Engineer: The target is a SMARCC C-terminal domain-containing protein from Zingiberales.

Its sequence is: MEHAKAIAASPSSSSPPREALANPEAESQISAILFDTWQQVQEAMQSMLKMTRGALFCVLLDMLVKTFNSNSEIEQSSAEIKEEIEKCKERVEVRSKALEEAKEHMQKTAIAVLQIFNGPEVI

The starting minibinder is: MKSLKELVEELLELLAEEDIYQEKFLEAVRNNSEDVAKYAEKMEEVNEKMDDRKDQIKEIAEQ

Structure prediction before any mutation:
Amino acid sequence: MEHAKAIAASPSSSSPPREALANPEAESQISAILFDTWQQVQEAMQSMLKMTRGALFCVLLDMLVKTFNSNSEIEQSSAEIKEEIEKCKERVEVRSKALEEAKEHMQKTAIAVLQIFNGPEVI
Amino acid sequence: MKSLKELVEELLELLAEEDIYQEKFLEAVRNNSEDVAKYAEKMEEVNEKMDDRKDQIKEIAEQ
């Protein structure tokens, strides 16, 4: 009956990290939350990586435009290509913002989980 | 066999690595740089590491 661990502020607030893991059901529930949050990050990342091939294509188009000399017909096509490049960049920025938000949510969740492992509930 | 704590610590490291490559990728896009392909590949590599950790976390959640 070791309220001493509870007086623990005491010499041996050496509750092992295992105490945070002593409840297998709690560990399983925490893991399920982490899995769901992680999946949100991966979905946002896959959305952004899908835009990567569009961004690479836009870079290649920009290089092609710079290679060809301007004339009136090429200038018309060049302007349309530059517009598509800017749309592609905007889509990448939007998806990048969504990824940043998902990563921030995951980071906060991960830190909260680590606080369970790293310390007692209350000092 | 990694513990949940180890997986979470690795998650935080992978998120930091992802931030590095995401920033470089965005810079490459903004500058019409050929490096877009390089940093897209780096982000895919980090994604594979994340997916591996996700599978391990799923196993813990199913216990």

Analyst: Every structure and outcome here is a model's prediction, not a laboratory measurement.

Engineer: What does p.Asn32Ile/p.Ala40Gln/p.Met43Tyr do to the binder?

Analyst: It ranks far lower than the start. Originally, Asn32, in the loop between the binder's two helices, hydrogen-bonds to target Lys89, while Ala40 and Met43 in helix 2 meet target Thr52 and Met48. The mutant cannot be placed reliably, so its contacts are unknown. Isoleucine cannot make that side-chain bond, and the larger helix residues may crowd the interface.

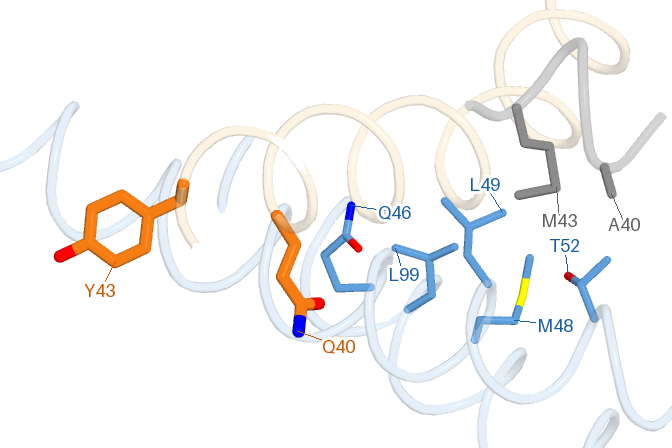
Binder edits p.Met43Tyr/p.Ala40Gln are overlaid on the earlier pose, old side chains gray and new ones orange, with target residues including Met48, Leu49 and Thr52 in blue. Each close-up shows one of several predicted models, with close polar atoms joined by dashes; the text follows the consensus of the predictions, so the two can differ.

Engineer: How about p.Leu4Val/p.Lys58Thr/p.Ala61Ile?

Analyst: It ranks about the same, so the start remains the running best. In helix 1, Leu4 touches target Glu27, Ile30, Ser31, Leu34 and Phe117; the shorter valine reaches only Phe117. In helix 2, Thr58 gives up target Phe35, and Ile61 keeps target Ser31 but loses a backbone hydrogen bond to Ser28. The binder's ends seem fairly tolerant.

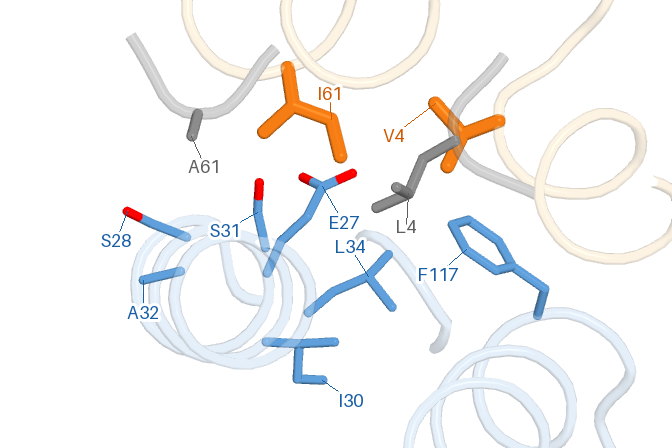
Edits p.Leu4Val/p.Ala61Ile appear with target Ser28, Ser31 and Phe117.

Engineer: And p.Leu4Phe/p.Lys5Asn/p.Met50Ile?

Analyst: That mutant is predicted to bind more weakly and is dropped. Phe4 trades target Glu27, Ile30 and Ser31 for Val113, and Asn5 adds a hydrogen bond to target Asn118. In helix 2, Ile50 still touches target Trp38 but loses the backbone hydrogen bond to it and the contact with target Met45. Binder Ile57, Ile60 and Ala61 also shed contacts, so that helix may sit less well.

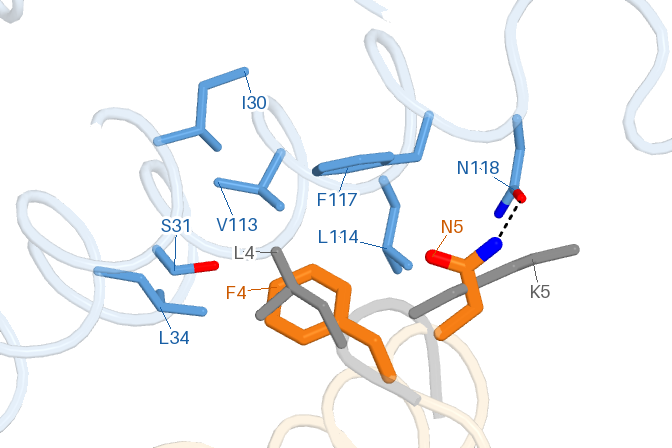
Edits p.Leu4Phe/p.Lys5Asn are shown beside target Val113, Phe117 and Asn118.

Engineer: What happens with p.Arg30Ser/p.Asn32Asp/p.Met43Tyr?

Analyst: It ranks lower, and the start stays. Replacing Arg30, at the end of helix 1, removes a salt bridge to target Glu93. Asp32 gains salt bridges to target Lys66 and Lys89 but lies near the like charge of target Asp62. Tyr43 keeps target Met48 and adds Leu49. The lost bridge and the repulsion may outweigh the gains.

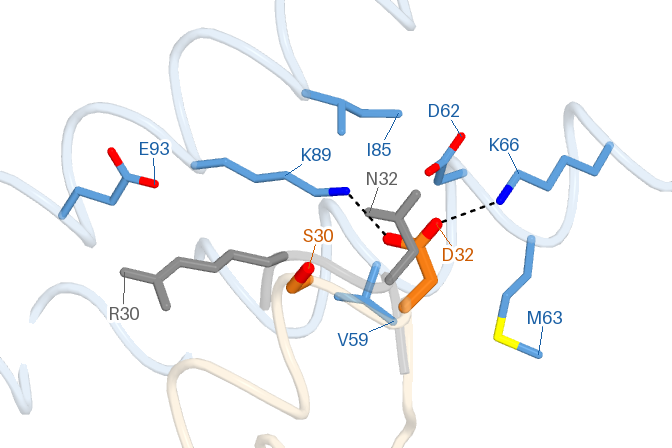
Edits p.Asn32Asp/p.Arg30Ser appear among target Asp62, Lys66, Lys89 and Glu93.

Engineer: What about p.Leu11Ala/p.Leu14Lys/p.Ala40Ser?

Analyst: It is predicted to impair binding severely and is discarded. In the start, Leu11 of helix 1 rests against target Trp38 and Met106, Leu14 grazes that tryptophan, and Ala40 meets target Thr52. No dependable arrangement emerges for the mutant. Removing both leucines plausibly strips hydrophobic surface from the helix, though the serine could contribute too.

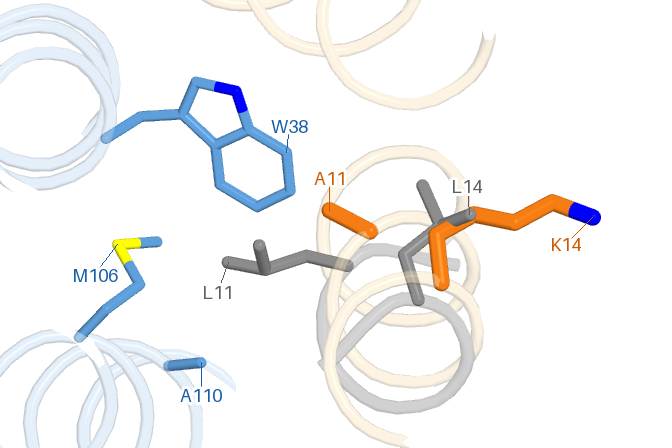
Edits p.Leu11Ala/p.Leu14Lys are overlaid on the earlier pose near target Trp38, Met106 and Ala110.

Engineer: How does p.Glu18Ser/p.Glu34Pro/p.Asp51Gln fare?

Analyst: It ranks higher and becomes the running best. Where Glu18 of helix 1 lies against target Met45 and Lys103, Ser18 hydrogen-bonds to that lysine. Pro34 gives up target Met63 and only brushes Leu56 and Val59, but sits near the start of helix 2, where proline is often tolerated. Further along, Gln51 hydrogen-bonds to target Gln42, which Asp51 hardly reaches, and binder Asn47 gains a backbone bond there. Better polar pairing may explain the gain, but no edit is tested alone.

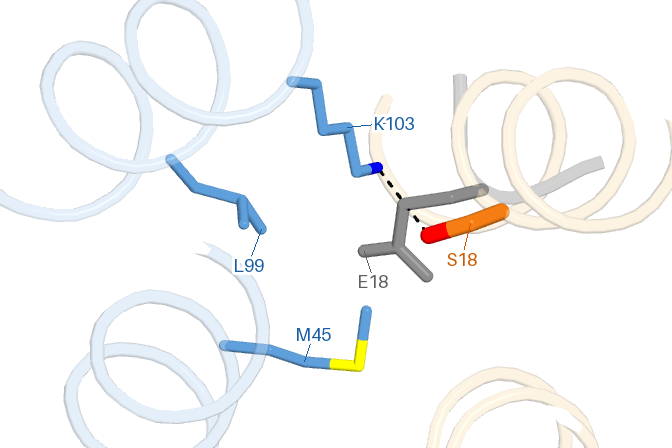
Edit p.Glu18Ser is shown with target Met45, Leu99 and Lys103.

Engineer: What does p.Leu12Tyr do on that background?

Analyst: It is predicted to bind more weakly, so leucine stays. Leu12 in helix 1 fits against target Gln107, Ala110 and Ile111. Tyrosine loses the alanine contact, and binder Asn47 loses its hydrogen bonding to target Gln42, although Asp19 gains a bond to target Gln107. The ring is probably too bulky for this patch.

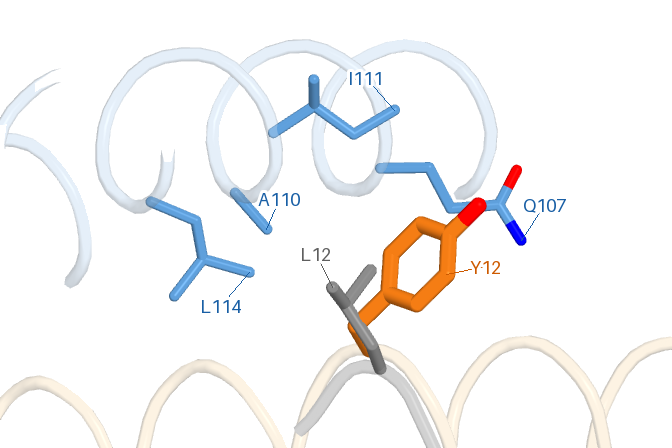
Edit p.Leu12Tyr appears beside target Gln107, Ala110 and Ile111.

Engineer: And p.Leu26Asn/p.Asn32Tyr/p.Ala40Val?

Analyst: This mutant ranks far lower and is set aside. Asn26 in helix 1 replaces leucine's packing with hydrogen bonds to target Ser96 and Glu100. Tyr32 moves the loop's hydrogen bond from target Lys89 to Glu86, and Val40 reaches beyond target Thr52 to Leu49 and Arg53. Meanwhile binder Gln22, Arg30 and Ala37 lose target Met48, Glu93 and Leu56, respectively. The new contacts may come at the expense of a better fit.

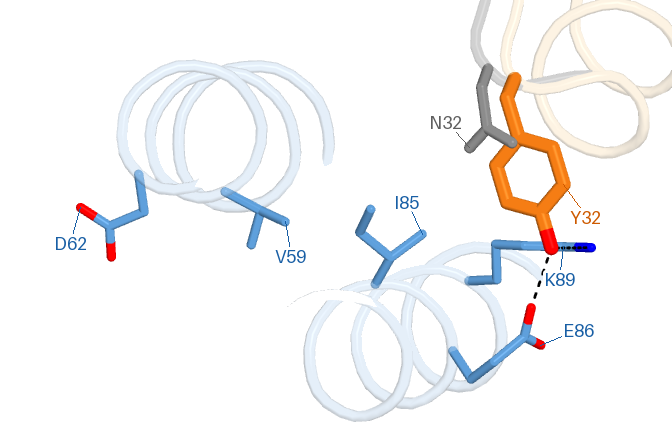
Edit p.Asn32Tyr is drawn with target Ile85, Glu86 and Lys89.

Engineer: What comes of p.Leu15Met/p.Leu26Ile/p.Arg53Trp?

Analyst: Predicted binding is essentially unchanged, and the edits are not kept. Met15 in helix 1 retains target Lys103 and Gln107 but loses Met106, while Ile26 exchanges target Glu93 for Met48. In helix 2, Trp53 adds target Leu34 and Met106 to arginine's contact with Trp38, which binder Leu11 no longer reaches. Gains and losses may cancel.

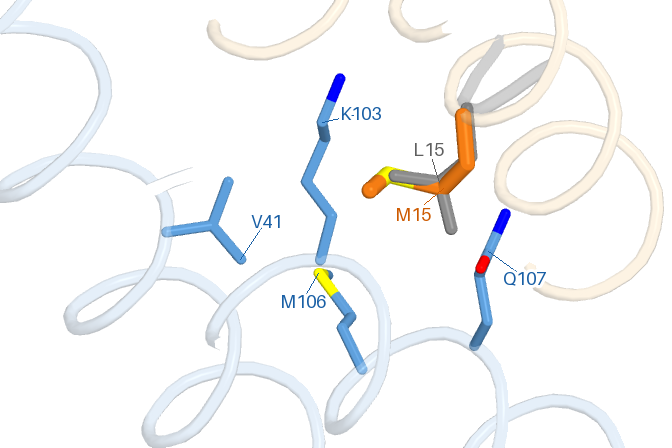
Edit p.Leu15Met appears with target Lys103, Met106 and Gln107.

Engineer: How about p.Gln22Gly/p.Arg53Glu/p.Ile57Val?

Analyst: It ranks lower, leaving the running best in place. Gln22 in helix 1 lies against target Met48 and Leu99 and hydrogen-bonds to Ser96 and Lys103; glycine holds none of these. Glu53 and Val57 keep their predecessors' contacts around target Trp38. That makes the glycine, which also tends to destabilize helices, the likeliest cause, though it is not isolated.

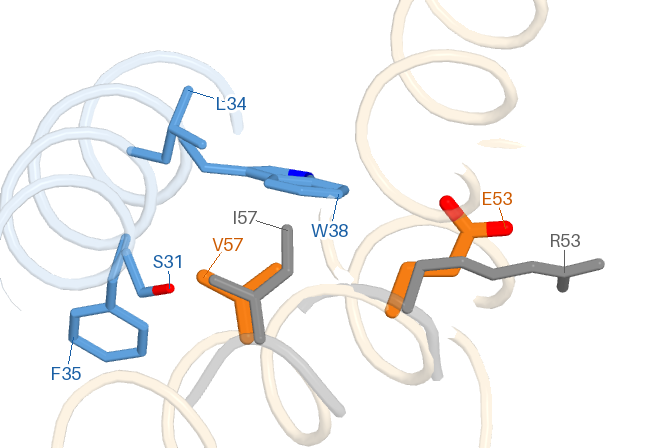
Edits p.Ile57Val/p.Arg53Glu are shown near target Ser31, Phe35 and Trp38.

Engineer: What about p.Leu15Ala/p.Ser18Asn/p.Arg30Glu?

Analyst: It is predicted to bind far more weakly and is dropped. Ala15 keeps target Gln107 but cannot reach Lys103 or Met106. Asn18 still hydrogen-bonds to target Lys103, without the backbone bond. Glu30 reverses a charge, losing the salt bridge to target Glu93 and the backbone bond to Lys89. Lost packing and charge pairing probably add up.

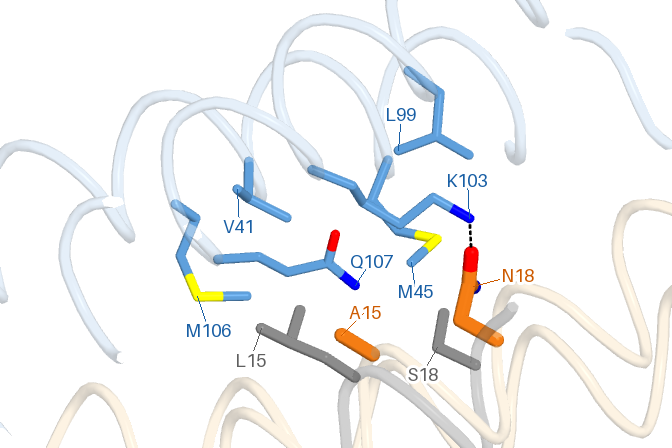
Edits p.Leu15Ala/p.Ser18Asn appear beside target Lys103, Met106 and Gln107.

Engineer: And p.Val36Ile/p.Glu62Phe?

Analyst: The pair is predicted to improve binding and joins the running best. Early in helix 2, Ile36 keeps valine's contact with target Leu56 and adds Ala55. At the far end, Phe62 meets target Phe35, where glutamate has no lasting contact. Both add hydrophobic contact, so either could be responsible.

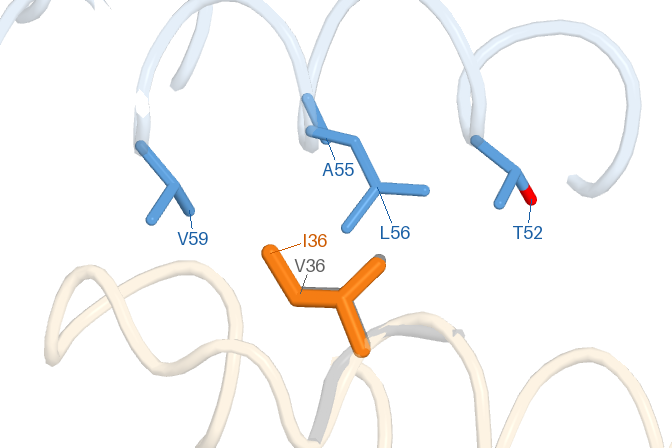
Edit p.Val36Ile is drawn with target Ala55, Leu56 and Val59.

Engineer: What happens with p.Leu4Val/p.Leu12Phe/p.Leu15Arg?

Analyst: It ranks far lower and is discarded. These helix 1 leucines normally cover a target strip including Phe117, Ile111 and Met106, and the mutant has no trustworthy placement. Val4 appears in an earlier neutral mutant, so suspicion falls more on the ring at position 12 or the charge at 15.

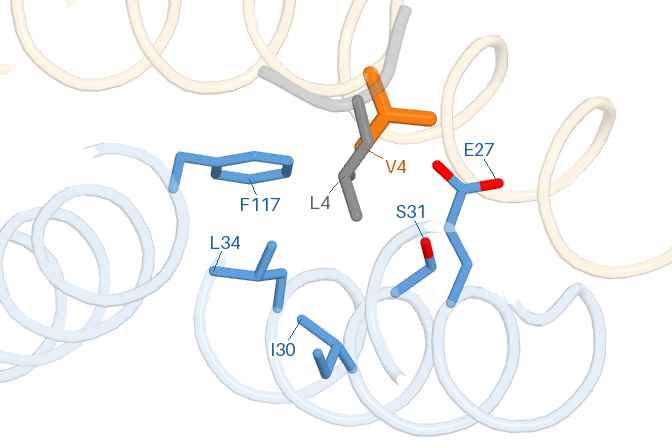
Edit p.Leu4Val is overlaid on the earlier pose near target Glu27, Ile30 and Phe117.

Engineer: What does p.Leu11His do alone?

Analyst: It is predicted to impair binding, so Leu11 stays. Leucine spans target Trp38 and Met106, whereas histidine touches only the tryptophan. Binder Asn32 and Ile36 also lose target Asp62 and Ala55. A polar ring seems a poor match for these hydrophobic neighbors.

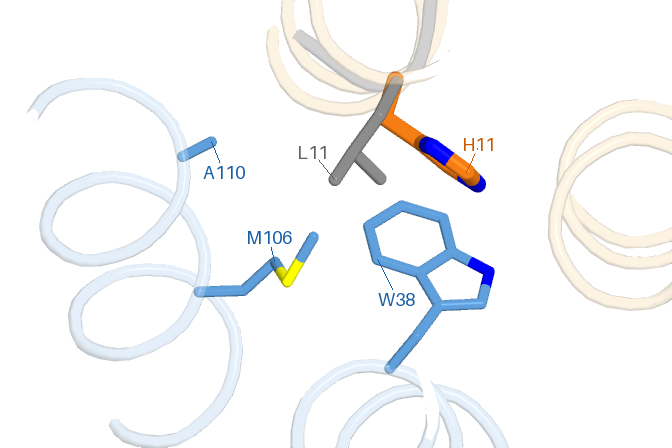
Edit p.Leu11His appears with target Trp38, Met106 and Ala110.

Engineer: And p.Glu44Gln?

Analyst: It ranks higher and is carried forward. Both side chains at this helix 2 position merely graze target Leu49, so the contacts do not explain the result. Removing a negative charge might matter.

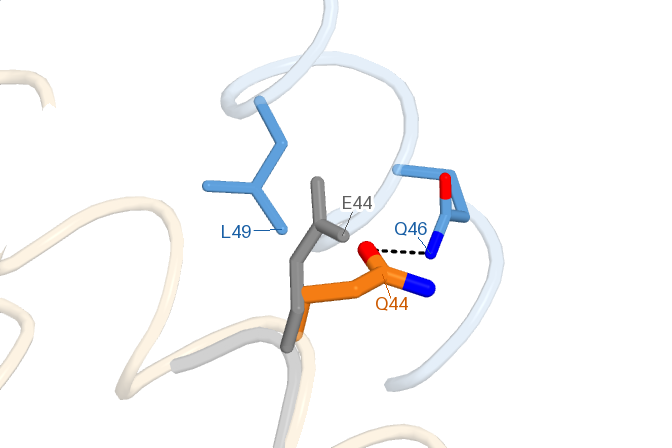
Edit p.Glu44Gln is shown beside target Gln46 and Leu49.

Engineer: How does p.Val8Ile/p.Met43Leu/p.Lys54Gly fare?

Analyst: It is predicted to bind more tightly and becomes the running best. Ile8 in helix 1 keeps target Ala110 and Leu114 and adds Leu34 and Val113. Leu43 retains target Leu49 while swapping Met48 for Met45. Gly54 in helix 2 loses lysine's hydrogen bond to target Gln42 and only skims Phe35 and Trp38. Fuller hydrophobic packing may outweigh that loss, but the edits' effects cannot be separated.

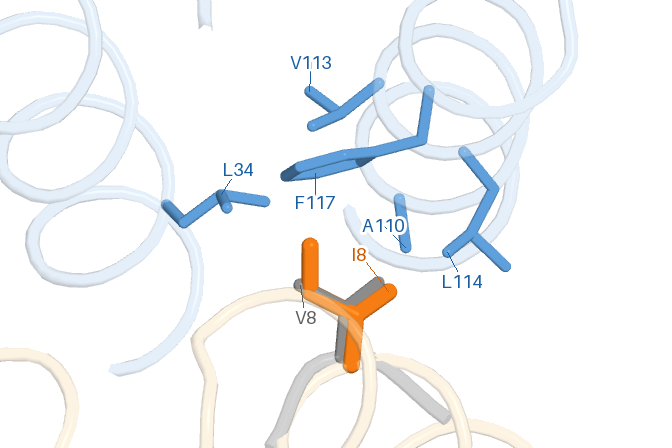
Edit p.Val8Ile appears among target Leu34, Ala110, Val113 and Leu114.

Engineer: Which design is best overall?

Analyst: That one, which ranks far higher than the start and has a confidently predicted interface. It carries p.Val8Ile/p.Glu18Ser/p.Glu34Pro/p.Val36Ile/p.Met43Leu/p.Glu44Gln/p.Asp51Gln/p.Lys54Gly/p.Glu62Phe.

Its sequence is: MKSLKELIEELLELLAESDIYQEKFLEAVRNNSPDIAKYAEKLQEVNEKMQDRGDQIKEIAFQ

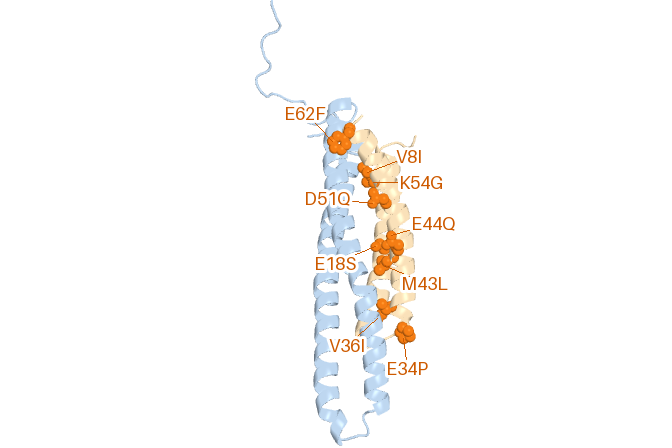
The whole final complex shows the target in pale blue and the binder in pale orange, with side chains that differ from the start as orange spheres.

Engineer: So what does this target want from a binder?

Analyst: The predictions favor an aliphatic face on helix 1, with isoleucine at 8 and leucines at 11, 12 and 15 against the target stretch from Met106 to Leu114. Polar partners follow: binder Ser18, Asp19 and Gln22 around target Lys103, and a positive Arg30 opposite target Glu93. On helix 2, they favor hydrophobic Ile36, Leu43, Met50 and Ile57 along target Leu56, Leu49, Trp38 and Phe35, with a small Ala40 and a neutral Gln44.

Single edits argue against tyrosine at binder position 12 and histidine at 11. Combined edits suggest, less firmly, avoiding a small or charged residue at 15, glycine at 22, and replacement of Arg30, Asn32 or Ala40. Extra contacts alone do not ensure a higher rank, especially when existing ones are lost.